A nanobody against an archaeal DUF488 protein

The surface this nanobody covers, on an archaeal DUF488 domain-containing protein, is made of strands, the loops leading out of them and parts of nearby helices. It mixes aliphatic and aromatic side chains with a few lysines. All structures and outcomes here come from computational prediction and may differ from real binding.

Target sequence: MLKESYVAKLKTLPKNAIKIAVGYPSIFSPSNELLKQFNEIKNKLMKKGMAESEARKKAWQQTDFKQRYQKEINSKPDVITKLKEIKKLAEKEEVYLYCYCGKKPCHRFLLIDMIQKLKE

Starting nanobody: QVQLVESGGGLVQAGGSLRLSCAASGSITYRNNMGWYRQAPGKERELVAAIESILGSAYYADSVKGRFTISRDNAKNTVYLQMNSLKPEDTAVYYCAAEKYGGVFDYWGQGTQVTVSS

Predicted complex (target, then binder):
């Protein structure tokens, strides 16, 4: 079973759950360049009065975050190997991919989708 | 009680090598994410390398990729940083850190000085 979580909820997870960090400093973290551009757009929108949740959604769209992140991950064979390992673990264990904060949208959900769509 | 004890620092000429060790005791085990940070005088502490506990994957700062290698010995509860091709810019106090509970490095060693002379 493959699910997501974040640091504040980790204490509530089953004791035997496998917990894998996917935020910095993880090999699954988005590049610093992608994060910088995302945050610059988000912060600019918030300075103009937009609520953070809405600003995140727009920054995600404006950076093309989903496709850029997926391309970053797919270009790294060693990272793909680790995604296949996670998929195998999740067949027999409760596996949680987690970031520091629980905000949405976030790359942890993209990773779950990518793992579920992996062949074998 | 949790302790992280660094060793292996010292003075080395540019181009040389050092191996840092971090022995963990108490509740810190091979099941914790661990990492190495460094701080040069007048600069902020920065990540050098981290090793993830489940997959064993290693993350490196761009400035050290290809020169430094993080590894661990689960039986000794020890994490290593092999530092090759050292540069004067690598001069810093190196700190071992461990994650107690997901995503945050909560425990820190006292640090070991690495000085790279030109």
């Amino acid at each position: 079973m493959l699910k997501e979580s974040y640091v504040a909820k980790l204490k509530t997870l089953p004791k035997n759950a496998i917990k894998i960090a996917v935020g910095y400093p993880s090999i699954f973290s988005p590049s610093n360049e992608l994060l910088k551009q995302f945050n610059e757009i988000k912060n600019k929108l918030m300075k103009k009065g937009m609520a953070e949740s809405e600003a995140r959604k727009k920054a995600w769209q404006q950076t093309d975050f989903k496709q850029r992140y997926q391309k970053e991950i797919n270009s790294k064979p060693d990272v793909i190997t680790k995604l296949k390992e996670i998929k195998k673990l999740a067949e027999k264990e409760e596996v949680y991919l987690y970031c520091y904060c629980g905000k949405k949208p976030c790359h942890r959900f993209l990773l779950i989708d990518m793992i579920q769509k992996l062949k074998e | 009680q949790v302790q992280l004890v660094e060793s292996g620092g010292g003075l080395v000429q540019a181009g040389g090598s050092l191996r840092l060790s971090c022995a963990a005791s108490g509740s810190i085990t091979y099941r914790n994410n661990m990492g190495w940070y460094r701080q040069a005088p007048g600069k902020e502490r920065e990540l050098v390398a981290a090793i993830e506990s489940i997959l064993g994957s290693a993350y490196y700062a761009d400035s050290v990729k290809g020169r430094f290698t993080i590894s661990r010995d689960n039986a000794k509860n020890t994490v290593y940083l092999q530092m090759n091709s050292l540069k004067p810019e690598d001069t810093a106090v190196y700190y071992c850190a461990a994650e107690k509970y997901g995503g945050v490095f909560d425990y820190w060693g006292q640090g070991t000085q690495v000085t790279v002379s030109s």

Numbering runs sequentially along each chain, not by an antibody scheme, and every edit is in the binder. At the start, binder I54 and L55 in CDR2 lie against a hydrophobic patch formed by target I18, I20, F28 and I86, and L55 makes a backbone hydrogen bond to target K82. Binder L47, A50, Y59 and F105 gather around the target loop at Y24 and P25, while binder S57 meets target I27 and binder V104 meets target Y100.

The first mutant is E99K, in CDR3, where the glutamate only grazes target Y98. Predicted affinity increases, and this becomes the best design so far. The lysine lightly touches target Y24 and P25. Such faint contacts do not explain the gain, though the change in charge may contribute.

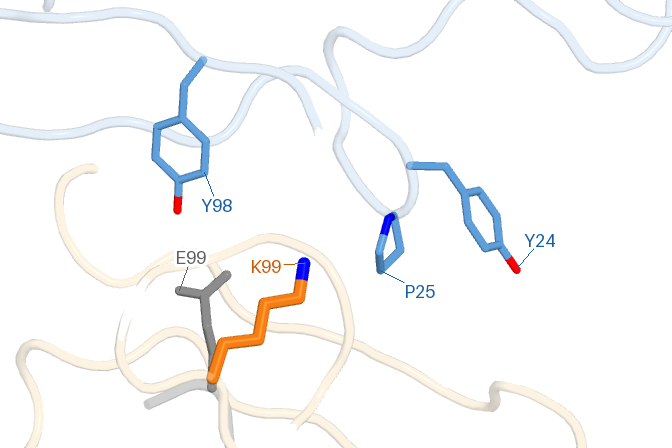
E99K with target Y24, P25 and Y98, showing the old side chain in gray, the new one in orange and target residues in blue. In every panel, a dashed line is a polar contact in that particular model; the discussion ignores those that don't recur across predictions.

Next comes L55V+S57D+Y101R+G103D. L55 lies against target I20, F28, K82 and I86, and S57 against I27. In CDR3, Y101 brushes target L10, K11 and Y98, and G103 brushes V7, Y98 and Y100. The predicted loss is large, and the binder can no longer be placed reliably. Shortening the leucine or putting charge beside hydrophobic surface could be responsible, but the edits cannot be separated.

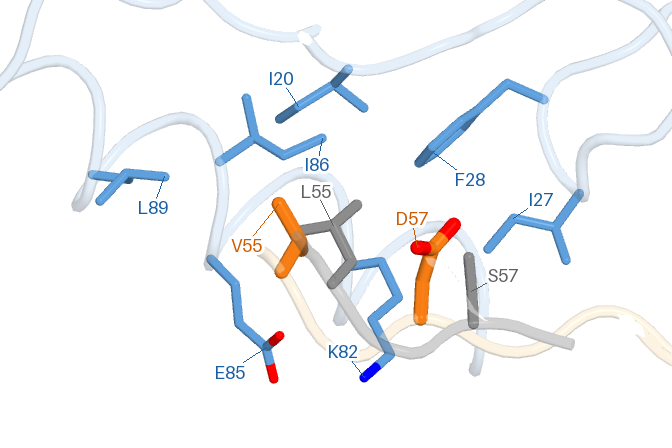
L55V and S57D with target I20, I27, F28, K82 and I86.

E52I replaces a CDR2 glutamate at the margin of target K19, I20 and A21. It is predicted to weaken binding sharply, leaving no trustworthy model of the complex. Although the neighborhood is partly hydrophobic, the acid may be useful near target K19, or a branched side chain may fit poorly.

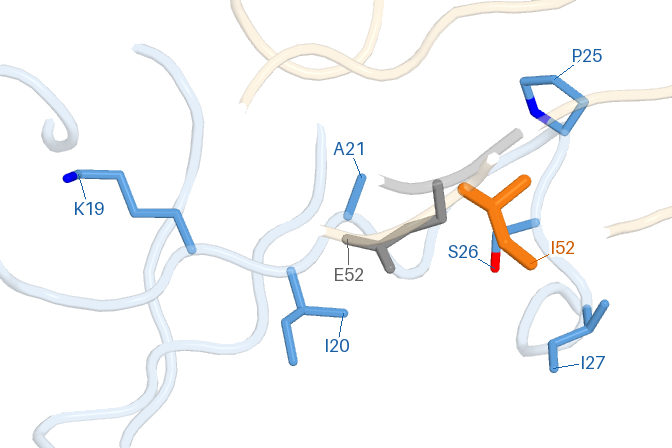
E52I with target K19, I20, A21 and I27.

S57D+Y101E puts acids in place of the serine against target I27 and the tyrosine skimming L10, K11 and Y98. This mutant badly underperforms in silico, and its position on the target is uncertain. Both mutants carrying S57D have now fared this way, which casts suspicion on a carboxylate beside target I27.

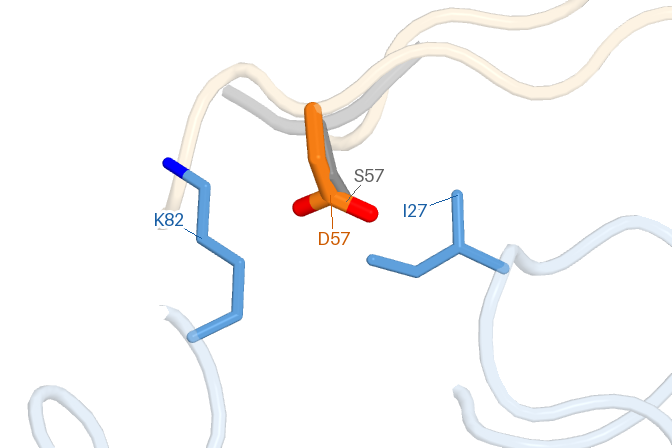
S57D with target I27 and K82.

G103A+F105A changes the glycine near target V7, Y98 and Y100 and the phenylalanine resting on P25. Predicted affinity is essentially unchanged, and the edits are not kept. A103 just reaches target V7, A105 has no steady partner, and binder Y101 now leans on target K19. The phenylalanine may be dispensable, or the new contact may offset its removal.

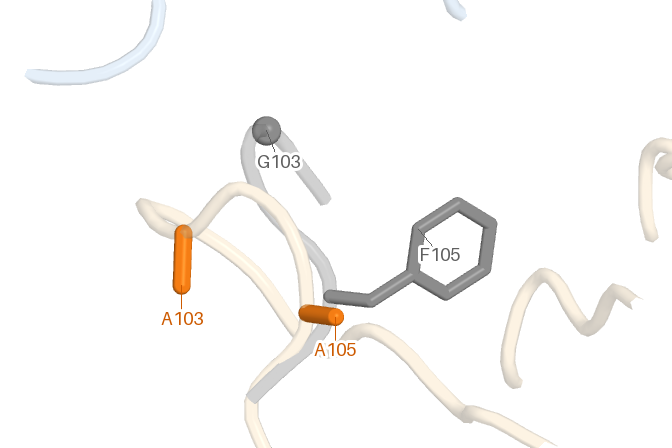
G103A and F105A, with the old binder laid onto the new pose and no target residue close enough to draw.

In S57L+F105L, leucines replace the residues against target I27 and P25. The pair is expected to hurt greatly, and no dependable binding arrangement emerges. Since alanine was tolerated at 105 in the previous mutant, crowding at 57 is the likelier cause.

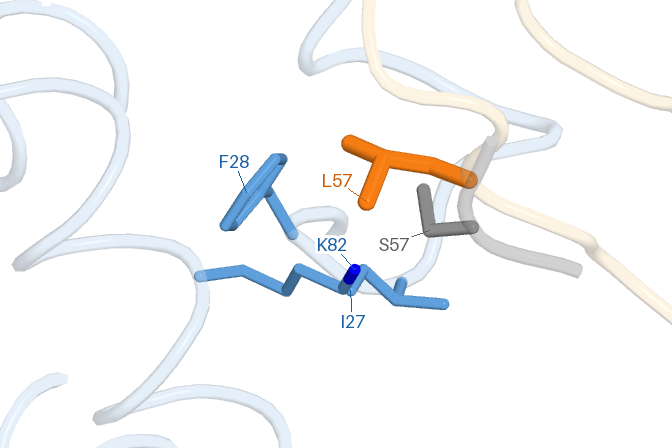
S57L with target I27, F28 and K82.

Y30S+S53G+A58G+Y101E spans all three CDRs. Y30 and S53 have no steady target contact, A58 grazes target I27, and Y101 skims L10, K11 and Y98. The result is a predicted gain, and all four edits enter the best design so far. E101 forms a salt bridge with target K19, while the other three make no new contacts. The charge pair is an appealing explanation, although the glycines could also help CDR2 settle. Y101E is evidently acceptable here, which further implicates S57D in their earlier pairing.

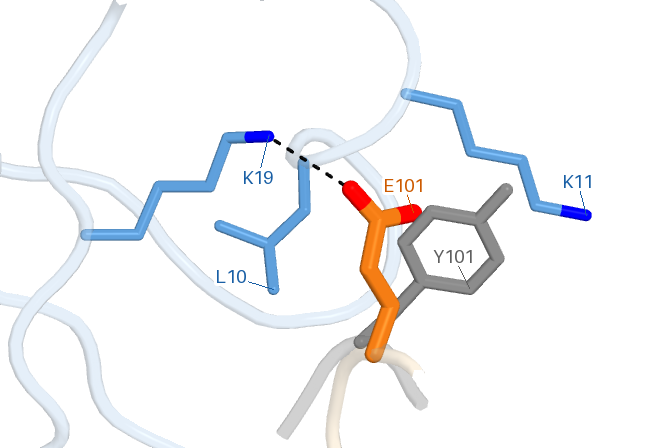
Y101E with target L10, K11 and K19.

G58N adds a side chain where the new glycine lightly touches target I27. Predicted affinity decreases, so the glycine stays. The asparagine still only grazes I27, while binder A50 loses its contact with target P25 and the E101 salt bridge disappears. These remote losses suggest a shift in how the binder sits.

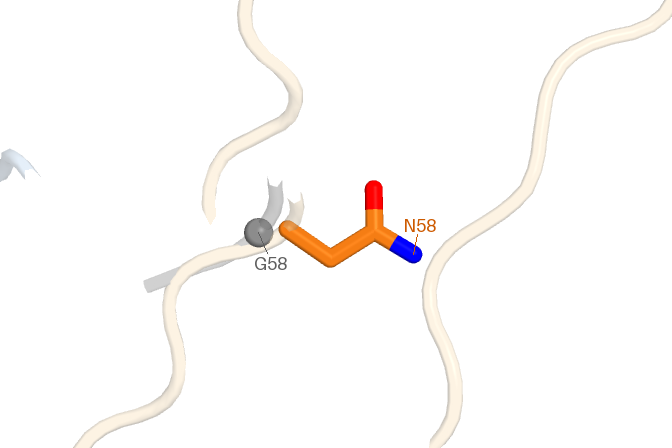
G58N, with no target residue close enough to draw.

K99E+K100S+E101D+V104Y reworks CDR3. K99 brushes target P25, E101 pairs with target K19, and K100 and V104 have no steady contact in the current model. The mutant performs about equally in silico and is set aside. E99 hydrogen bonds to target Y98, Y104 rests against V7, and S100 stays free. The shorter D101 gives up the salt bridge and only skims target L10, so gains and losses plausibly cancel.

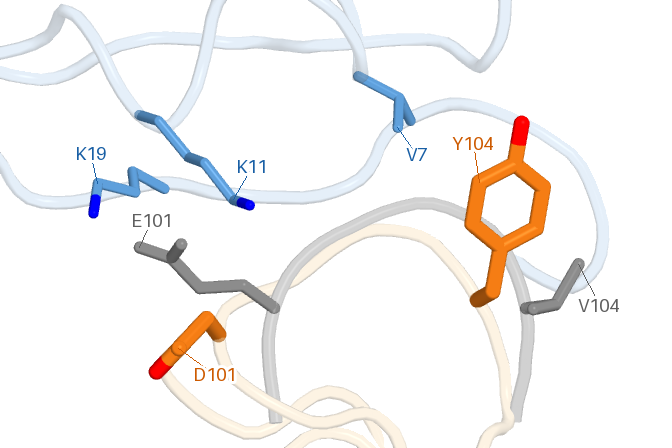
E101D and V104Y with target V7, K11 and K19.

N33D+K100S alters a CDR1 asparagine at the edge of target A21 and Y98, along with the CDR3 lysine that has no steady partner. It is predicted to strengthen binding and becomes the best design so far. Neither position changes its own contacts, but binder K99 now hydrogen bonds to target Y98. Perhaps D33 helps orient that lysine, or a less positive binder suits this lysine-rich target; neither edit is tested alone.

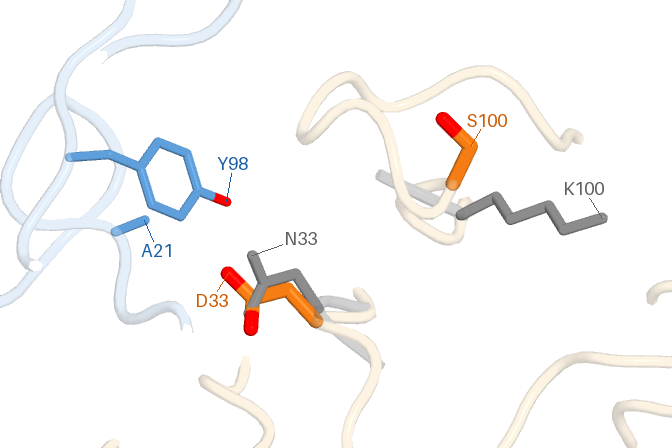
N33D and K100S with target A21 and Y98.

Y59F+G103P removes the hydroxyl from the tyrosine lying along target Y24, P25 and S26, and replaces the glycine near V7, L10 and Y98. Predicted affinity falls steeply. F59 keeps the same neighbors and P103 presses against target V7, but the K99 hydrogen bond is gone. Proline may distort CDR3, though the missing hydroxyl could matter too.

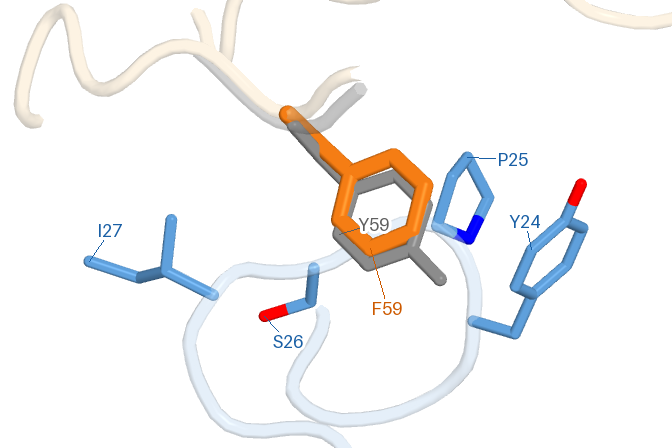
Y59F with target Y24, P25, S26 and I27.

G103D changes that same glycine, close to target V7, L10 and Y98, by itself. It brings a large predicted loss. The aspartate lies against target L10 and binder S57 gains contact with target K82, while E101 loses its salt bridge. An acid is probably a poor neighbor for leucine and may displace the loop.

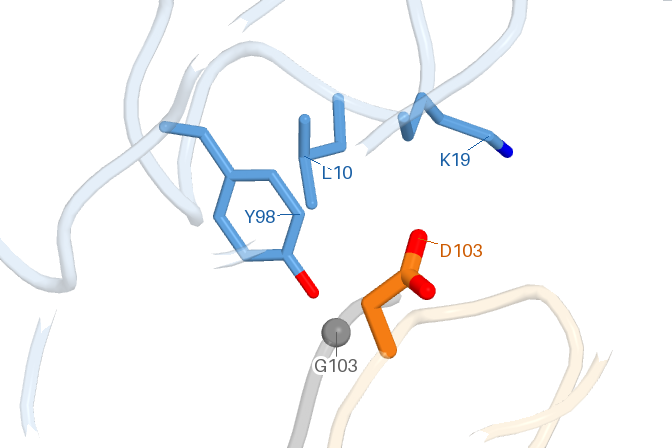
G103D with target L10, K19 and Y98.

I54V+S57T+G58D+Y59L edits CDR2, where I54 contacts target I18 and I20, S57 contacts I27, G58 grazes I27, and Y59 covers Y24 through S26. This combination is expected to hurt and is dropped. V54 and D58 keep the old neighbors and T57 also reaches target K82, but L59 no longer covers Y24. Losing the aromatic ring may be costly, and so may replacing G58, as asparagine suggested.

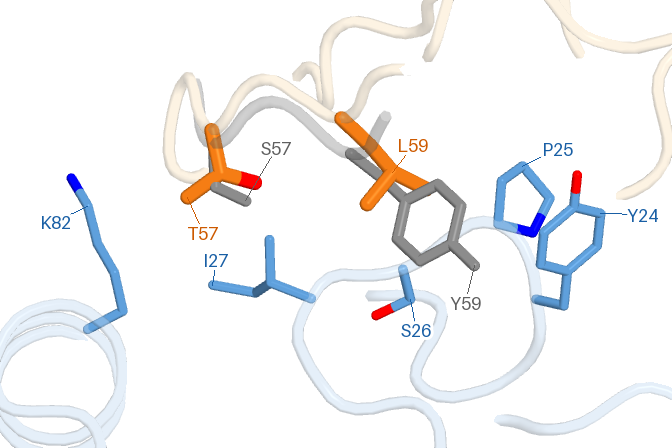
Y59L and S57T with target Y24, P25, S26, I27 and K82.

D33N+K99E restores two starting residues, replacing the aspartate near target A21 and Y98 and the lysine hydrogen bonded to Y98. It underperforms the best design so far in silico. Both N33 and E99 hydrogen bond to target Y98, and binder S57 and V104 pick up target K82 and Y100, respectively. Yet the E101 salt bridge is lost, possibly outweighing these additions.

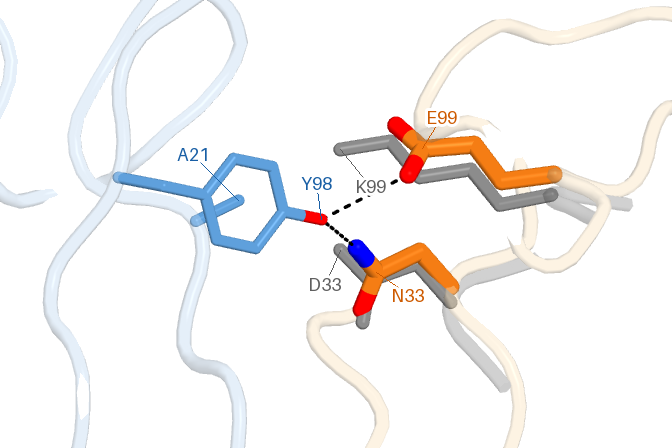
K99E and D33N with target A21 and Y98.

I54R+Y59M+K99I+G102M replaces the isoleucine on target I18 and I20, the tyrosine on Y24 through S26, the lysine bonded to Y98, and a glycine skimming V7 and L10. Predicted binding is far weaker, with no reliable placement. Arginine seems ill suited to the hydrophobic patch, but several interactions are disturbed at once.

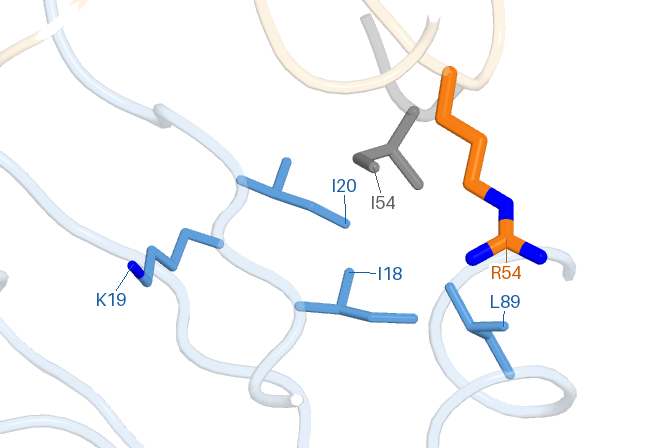
I54R with target I18, K19, I20 and L89, the mutant laid onto the earlier design's pose.

In R31G+D33E+E52L+I54V, the old R31 brushes target N16, A17 and I18, D33 borders A21 and Y98, E52 now lies against I20, and I54 against I18 and I20. The mutant is expected to hurt severely, and the model cannot settle on a complex. E52L is a natural suspect, since isoleucine there was enough to give a similar result.

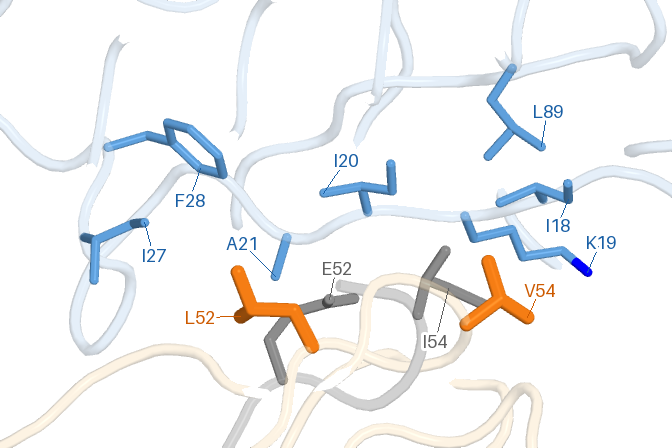
I54V and E52L with target I18, K19, I20 and A21.

The best design overall carries Y30S+N33D+S53G+A58G+E99K+K100S+Y101E. It far outperforms the starting nanobody in silico, and its interface is predicted with confidence.

Final sequence: QVQLVESGGGLVQAGGSLRLSCAASGSITSRNDMGWYRQAPGKERELVAAIEGILGSGYYADSVKGRFTISRDNAKNTVYLQMNSLKPEDTAVYYCAAKSEGGVFDYWGQGTQVTVSS

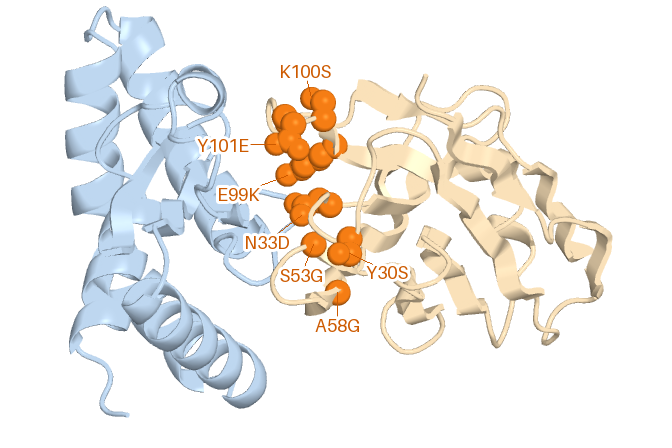
The final complex, with the target in pale blue, the binder in pale orange and side chains that differ from the start as orange spheres.

The predictions favor a binder that keeps its hydrophobic CDR2 contacts: I54 and L55 against target I18, I20, F28 and I86, and an aromatic Y59, supported by L47 and A50, over the target's Y24 and P25 loop. The preferences at 54, 55 and 59 rest on contacts and combined edits only. Around them, the predictions favor glutamate at 52, a small neutral residue at 57 and glycine at 58. On the polar side they favor D33 together with K99, which bonds to target Y98, and a glutamate at 101 long enough to reach target K19. They argue against aliphatic replacements at 52, charge or bulk at 57, and aspartate or possibly proline at 103, where small residues seem to suit best. Extra contacts alone do not assure a predicted gain, particularly when they come at the expense of the salt bridge.